Client: This site on GrpE, a gammaproteobacterial nucleotide exchange factor, mixes greasy and charged side chains along its helices. How can a nanobody cover the grease without burying unpartnered charges?

Target: MSKRTEYEDSVRQKFAELEQEIDKLKEQLKSAEAELLPEHRAKFEGLHQIQMKAKQKLSDLLEASDEAFEGLQEGIEHYYKAVGNEMMSYQVKRDD

Starting nanobody: QVQLVESGGGLVQAGGSLRLSCAASGSDFKINNMGWYRQAPGKQRDFLAVISDDGDTKYADSVKGRFTISRDNAKNTAYLQMNSLKVEDTAVYYCAANLENNVFRPYWGQGTQVTVSS

Structure prediction before any mutation:
């Protein structure tokens, strides 16, 4: 298994984990009270945009030439960190 | 592997100031982002501020200009300076951090009570 294939598999796994966390946050937003709906709609849309962009970045990585691959790899690592920062603003701690 | 402990909460009069600390401890970890949140009785938990390892910050509109987040990377500690406190700032304040090896799932502290009296 090549180093590129190992990296692609690791990105697939991390984006699957991201999808699971986003789905959890979306579900928490849906269970919120109706009077908070507009604020929760904006957070829901933000999470949806994260999902769409992650899918596009994975597709670009998988289809990239070897020459383009390292540049896309660095972009994905930047994106991964940026999404982590952004998702901190969407967090709702579970009840104790 | 990582525990977050908030401190610095307490009783303060309206208009006053308070500084919260959140210290991360454990083995073999590196923190990416640290954030502050609060939950008042009967309300959902609100995001307040987040700071990256590079020092970039983001604030909720409700606290801009009054609250300042900072961090000391050598101590793995984040701070929340709260000025011009109002009674509506009364809440349990929570710290959260995500790690470099898993930025999607943060660790949470247990919380510290802040009570603002008039």
């Amino acid at each position: 298994m090549s180093k590129r294939t190992e990296y692609e598999d690791s990105v697939r796994q991390k984006f699957a984990e991201l999808e699971q966390e986003i789905d959890k946050l979306k579900e928490q937003l849906k269970s919120a009270e109706a009077e908070l709906l507009p604020e929760h709609r904006a957070k829901f849309e933000g999470l949806h945009q994260i999902q769409m962009k992650a899918k596009q970045k994975l597709s670009d990585l998988l289809e990239a030439s070897d020459e383009a691959f390292e540049g896309l790899q660095e972009g994905i690592e930047h994106y991964y960190k940026a999404v982590g920062n952004e998702m901190m603003s969407y967090q709702v701690k579970r009840d104790d | 592997q990582v525990q977050l402990v908030e401190s610095g909460g307490g009783l303060v009069q309206a208009g006053g100031s308070l500084r919260l600390s959140c210290a991360a401890s454990g083995s073999d970890f590196k923190i990416n982002n640290m954030g502050w949140y609060r939950q008042a009785p009967g309300k959902q938990r609100d995001f307040l501020a987040v700071i990256s390892d590079d020092g970039d910050t983001k604030y909720a509109d409700s606290v801009k200009g009054r609250f300042t987040i900072s961090r000391d990377n050598a101590k793995n500690t984040a701070y929340l300076q709260m000025n011009s406190l109002k009674v509506e700032d009364t809440a349990v304040y929570y710290c959260a951090a995500n790690l470099e090896n898993n930025v999607f799932r943060p660790y949470w502290g247990q919380g510290t009570q802040v009570t603002v009296s008039s």

Consultant: Every structure and outcome here comes from computation, not measurement. Numbering is sequential along each chain, not an antibody scheme. Initially, the binder's CDR3 loop lies across target Leu18, Tyr80 and Met88, its framework meets target Gln91, and its CDR2 aspartates pair with target Lys81. Each design is compared with the template, the best so far.

Client: What's the verdict on N33V+F104W?

Consultant: Neutral, with predicted binding about unchanged, so the template stays. In the binder's CDR1, valine keeps Asn33's packing but cannot hydrogen-bond to target Asn85. In CDR3, Trp104 adds a hydrogen bond to target Lys14's backbone. The effects may cancel, or both be small.

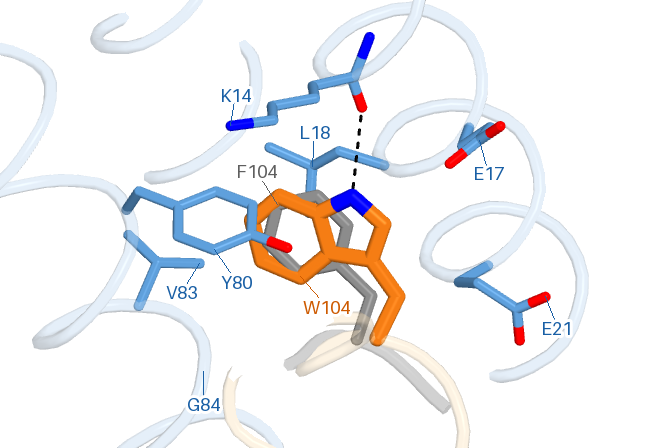
F104W near target Lys14, Leu18 and Tyr80, with the old side chain gray, the new orange and target residues blue. Each close-up shows one of several predicted models, with close polar atoms joined by dashes; the text follows the consensus of the predictions, so the two can differ.

Client: What's expected of N33A alone?

Consultant: Likely improved binding, making this the template. Alanine only grazes target Asn85 and Met88, while binder Asn32 takes over the hydrogen bond to Asn85. A small side chain may let the loop settle better.

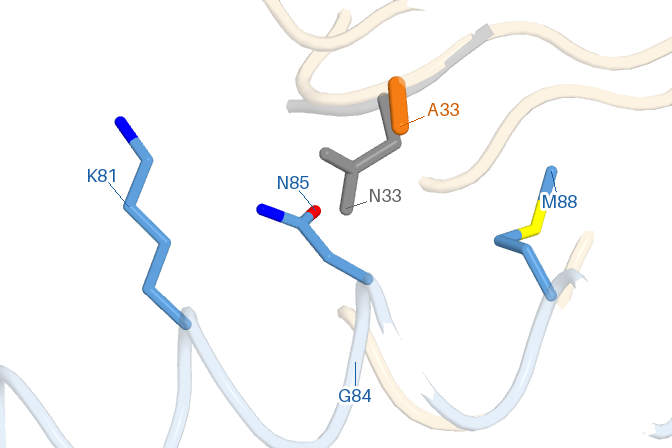
N33A beside target Asn85 and Met88.

Client: Which way does N98Y move binding?

Consultant: Sharply downward in the prediction, so it's dropped. Binder Asn98, in CDR3, hydrogen-bonds to target Gly84's backbone and touches Met88. Tyrosine yields no reliable docked arrangement; its ring may be too bulky so near the helix.

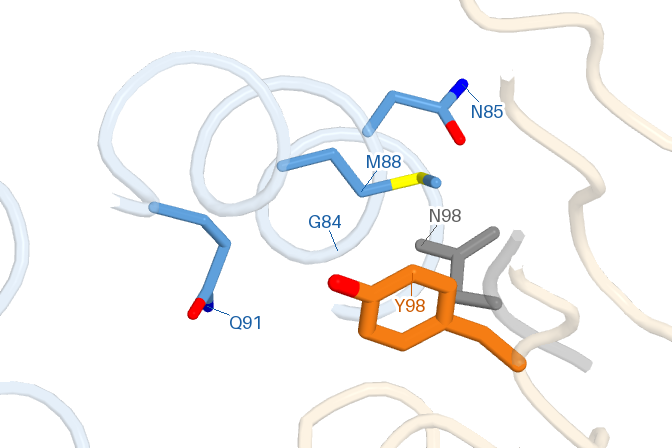
N98Y with target Gly84 and Met88.

Client: How does F104L fare?

Consultant: Modelled binding is essentially unchanged, and the template stands. Binder Phe104 rests on target Leu18 and Val83; leucine keeps Leu18 and trades Val83 for Glu17. An aromatic ring seems optional here.

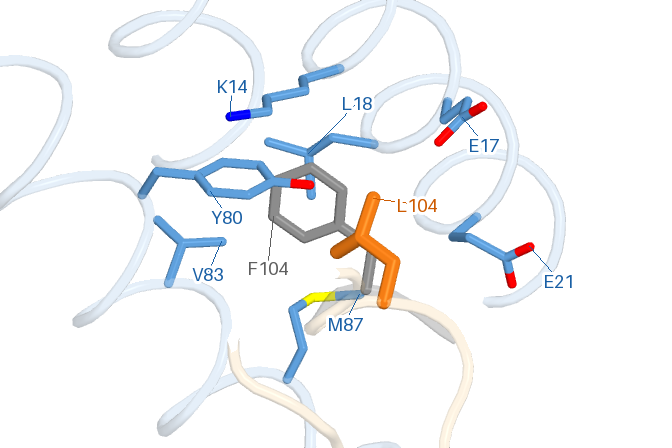
F104L among target Glu17, Leu18 and Val83.

Client: What should I expect from K58A+V103N?

Consultant: Likely comparable binding, so neither is kept. Ala58 in the binder's CDR2 gives up lysine's hydrogen bond to target Ser89. In CDR3, Asn103 replaces valine's packing on target Gly84 with a hydrogen bond to Tyr80's backbone, perhaps compensating.

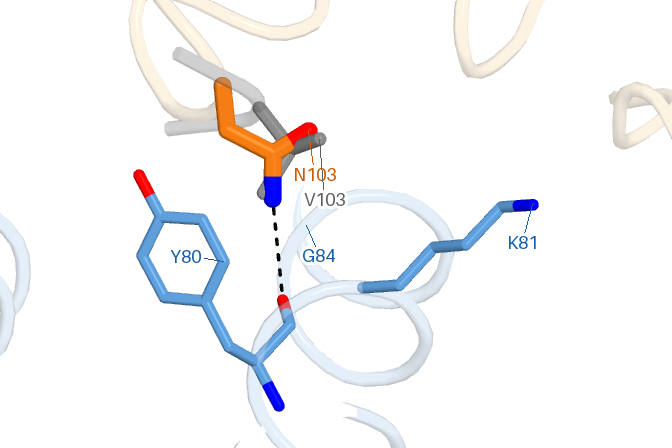
V103N near target Tyr80 and Gly84.

Client: Up or down for G35S+F104Y?

Consultant: Down: predicted binding deteriorates, and both are discarded. Binder Ser35, in CDR1, only brushes target Met88, as glycine does. Tyr104 hydrogen-bonds to target Lys14's backbone and touches more neighbours, including Glu21 and Met87. Those added contacts don't explain the decline, and either edit could be responsible.

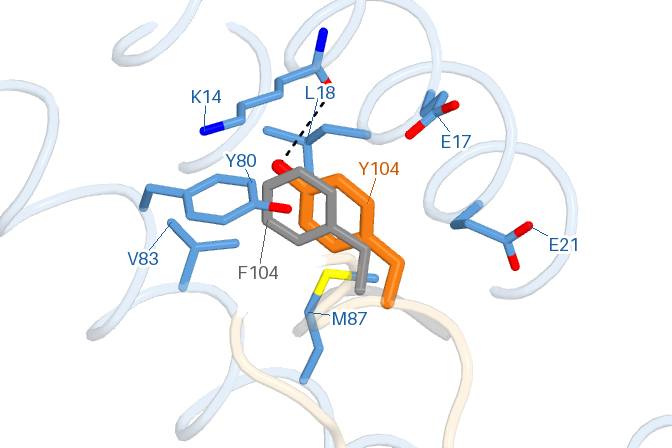
F104Y among target Lys14, Glu21 and Met87.

Client: And the verdict on N98Q+F104M?

Consultant: Unfavourable, with weaker predicted binding; the template holds. Binder Gln98 retains the hydrogen bond to target Gly84, while Met104 keeps target Leu18 but exchanges Val83 for Glu21. Both side chains are more flexible and may cost more to immobilize.

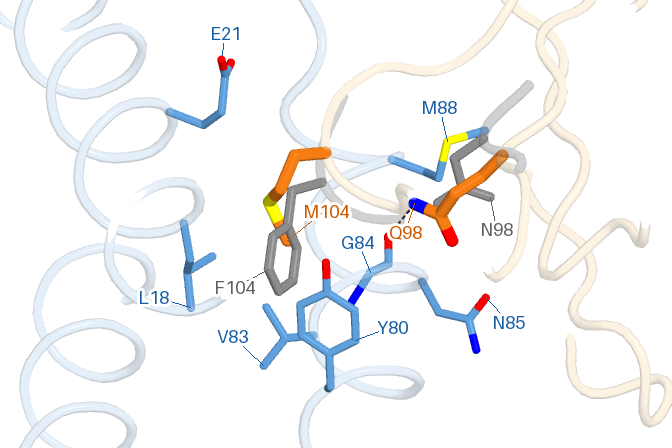
N98Q+F104M with target Leu18, Glu21, Gly84 and Met88.

Client: How does N98L+R105K compare?

Consultant: Likely improved, and it becomes the template. Binder Leu98 surrenders the backbone hydrogen bond and packs against target Gly84 and Met88. Its CDR3 neighbour Lys105 loses arginine's salt bridge to target Glu21, though it still touches that residue and remains near the like-charged Lys24. Glycine leaves the helix surface open and methionine is greasy, so leucine plausibly suits this spot, but the two edits aren't tested separately.

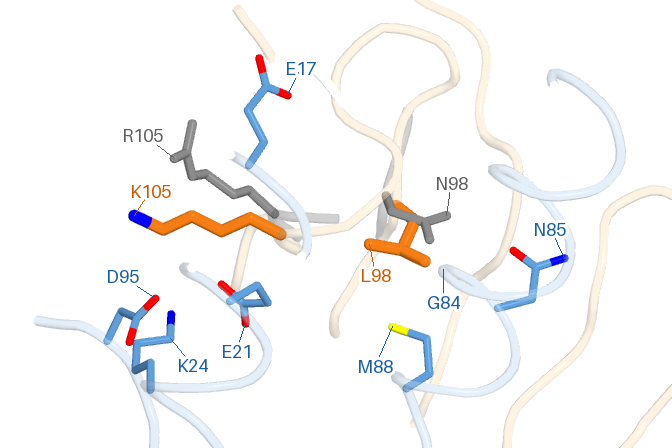
N98L+R105K with target Glu21, Lys24, Gly84 and Met88.

Client: In which direction does P106L take binding?

Consultant: Steeply downward, by prediction, so proline stays. Binder Pro106, late in CDR3, lies against target Met88 and Gln91; leucine keeps only Met88. Binder Tyr37 also leaves target Gln91, and binder Arg45 loses a backbone hydrogen bond with target Val92. Proline's rigid ring may hold the loop so that the framework can seat.

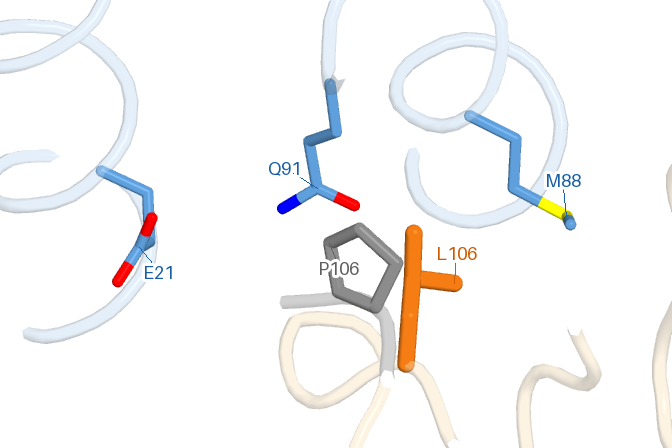
P106L beside target Met88 and Gln91.

Client: What's the call on V50S+P106L?

Consultant: Unfavourable: modelled binding weakens, and the pair is dropped. Binder Ser50, in CDR2, touches target Met88 as valine does. Leu106 keeps both of proline's contacts, yet the backbone bond to target Val92 again disappears, suggesting that loop shape matters.

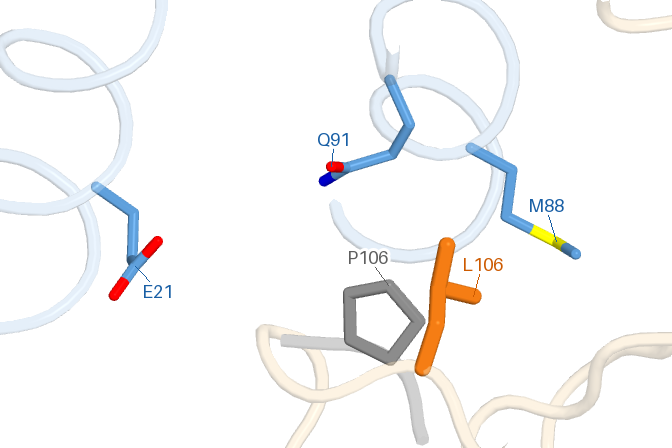
P106L with target Met88 and Gln91.

Client: What's the outlook for D54Y+P106L?

Consultant: Likely severely impaired, leaving the template in place. Binder Asp54, in CDR2, has no stable target partner in the template, and tyrosine merely skims target His78 and Lys81. Leu106 reaches target Met88 and Gln91, but the Val92 bond goes, as does binder Phe104's contact with target Lys14.

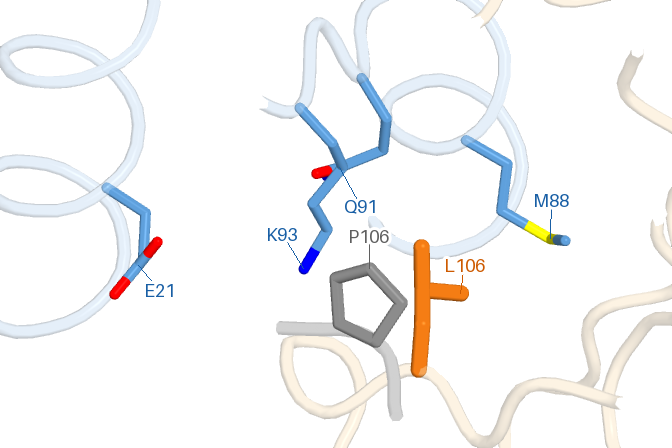
P106L near target Met88, Gln91 and Lys93.

Client: Which way for A97S+P106N?

Consultant: Far downward in predicted binding, so neither carries forward. At the base of the binder's CDR3, Ser97 loses alanine's faint contact with target Met88. Asn106 hardly reaches target Met88 or Gln91, and the Val92 bond is lost. Asparagine offers neither proline's rigidity nor its nonpolar surface, which may explain this.

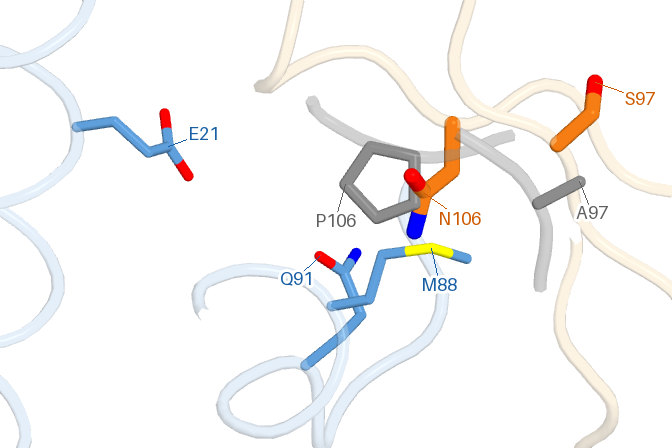
A97S+P106N with target Met88 and Gln91.

Client: Your verdict on G35R+P106I?

Consultant: Strongly unfavourable in the prediction, and discarded. No dependable complex emerges, so new contacts can't be read. Arginine puts bulk and charge where binder Gly35 grazes target Met88, and isoleucine removes the proline; either could be disruptive.

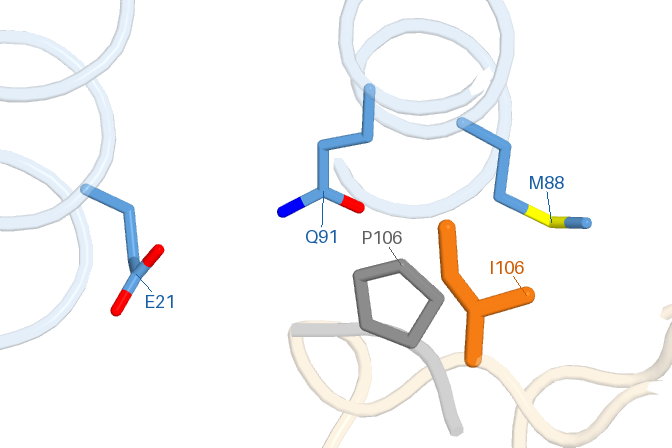
P106I with target Met88 and Gln91.

Client: What's expected of D54Y by itself?

Consultant: Likely comparable binding, so the template stays. Binder Tyr54 just brushes target Lys81, where aspartate has no lasting contact. This position looks peripheral, which points to Leu106 as the main liability in their earlier pairing.

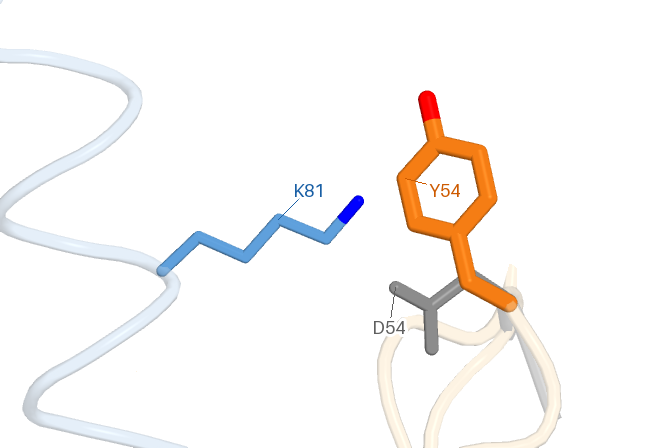
D54Y near target Lys81.

Client: Where does V50S+L99T send binding?

Consultant: Upward: predicted binding improves, giving a new template. Binder Ser50 makes lighter contact with target Met88 than valine, and binder Pro106 comes off Met88. Position 99, in CDR3, has no consistent target contact as leucine or threonine. The contacts don't explain the gain, and neither edit can be credited alone.

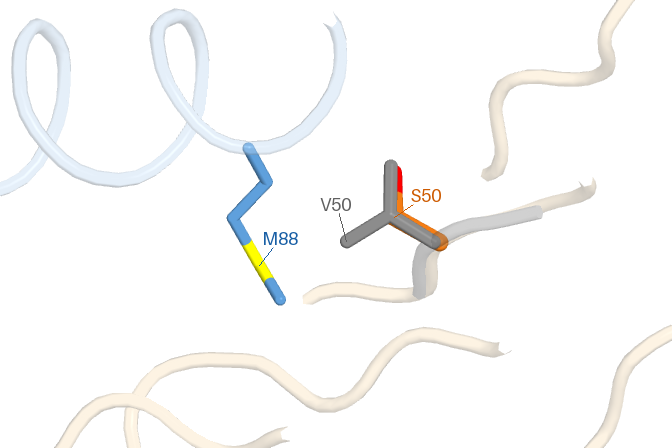
V50S beside target Met88.

Client: What's the verdict on P106L in this template?

Consultant: Very unfavourable, with much weaker modelled binding; proline is retained. Leucine adds target Met88 to proline's Gln91 contact, but binder Tyr37, Phe104 and Lys105 lose their packing on target Gln91, Lys14 and Glu21, respectively. A local gain apparently unsettles the wider interface.

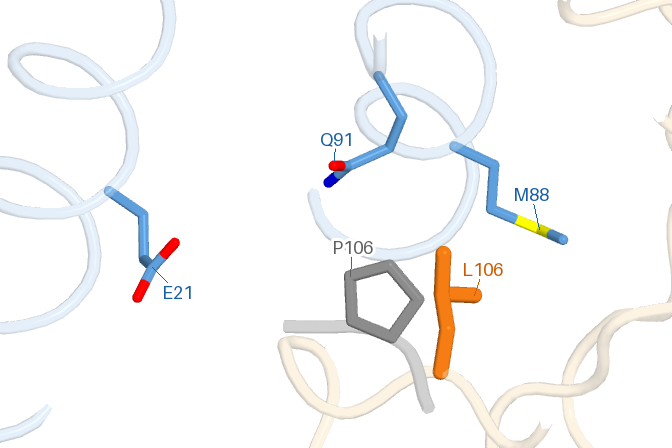
P106L with target Glu21, Met88 and Gln91.

Client: How does F104V+P106L compare?

Consultant: Likely impaired, so it's set aside. The shorter binder Val104 keeps target Glu17, Leu18 and Glu21 but misses Lys14 and Tyr80. Leu106 again adds target Met88 while binder Tyr37 leaves target Gln91. The decline is milder than with P106L alone, perhaps helped by a regained salt bridge from binder Asp54 to target Lys81.

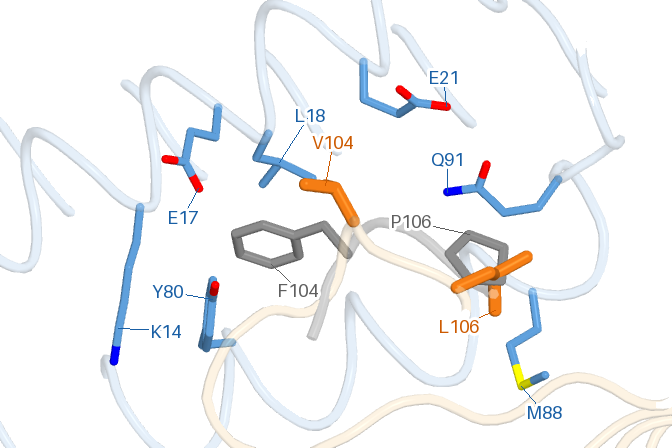
F104V+P106L with target Lys14, Leu18, Tyr80, Met88 and Gln91.

Client: Which design is best overall?

Consultant: The one carrying N33A+V50S+N98L+L99T+R105K. It is predicted to bind far better than the start, with a confidently modelled interface.

Its sequence: QVQLVESGGGLVQAGGSLRLSCAASGSDFKINAMGWYRQAPGKQRDFLASISDDGDTKYADSVKGRFTISRDNAKNTAYLQMNSLKVEDTAVYYCAALTENNVFKPYWGQGTQVTVSS

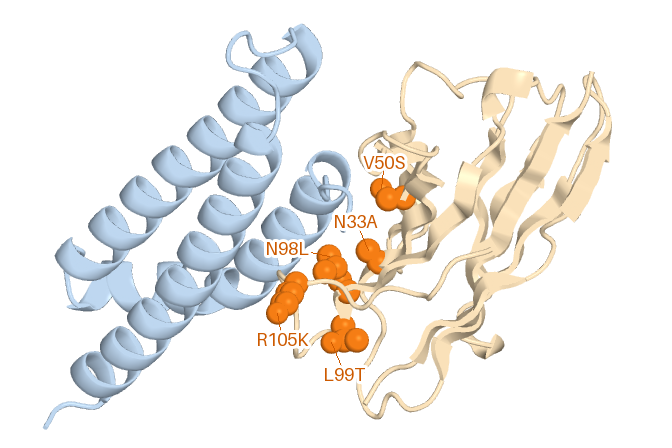
The final complex, with the target pale blue, the binder pale orange and changed side chains as orange spheres.

Client: So what does this target want from a binder?

Consultant: The predictions favor nonpolar cover for target Gly84 and Met88, supplied by binder Leu98, with Phe47 also on Met88. They favor a sizeable hydrophobic residue at binder 104 against target Leu18 and Tyr80, and proline at 106, joining binder Tyr37 and Trp108 around target Gln91. Polar contacts complete the interface: binder Asp53 pairs with target Lys81, and binder Tyr37, Gln44 and Lys58 hydrogen-bond to target Met88's backbone, Ser31 and Ser89, respectively.

Small alanine is favored at binder 33, while Ser50, Thr99 and Lys105 are supported only as parts of pairs. The predictions argue against tyrosine at 98 and any tested replacement of Pro106, and more tentatively against replacing Gly35. Avoid judging an edit by its added contacts alone, since the fit of the whole loop appears to matter more.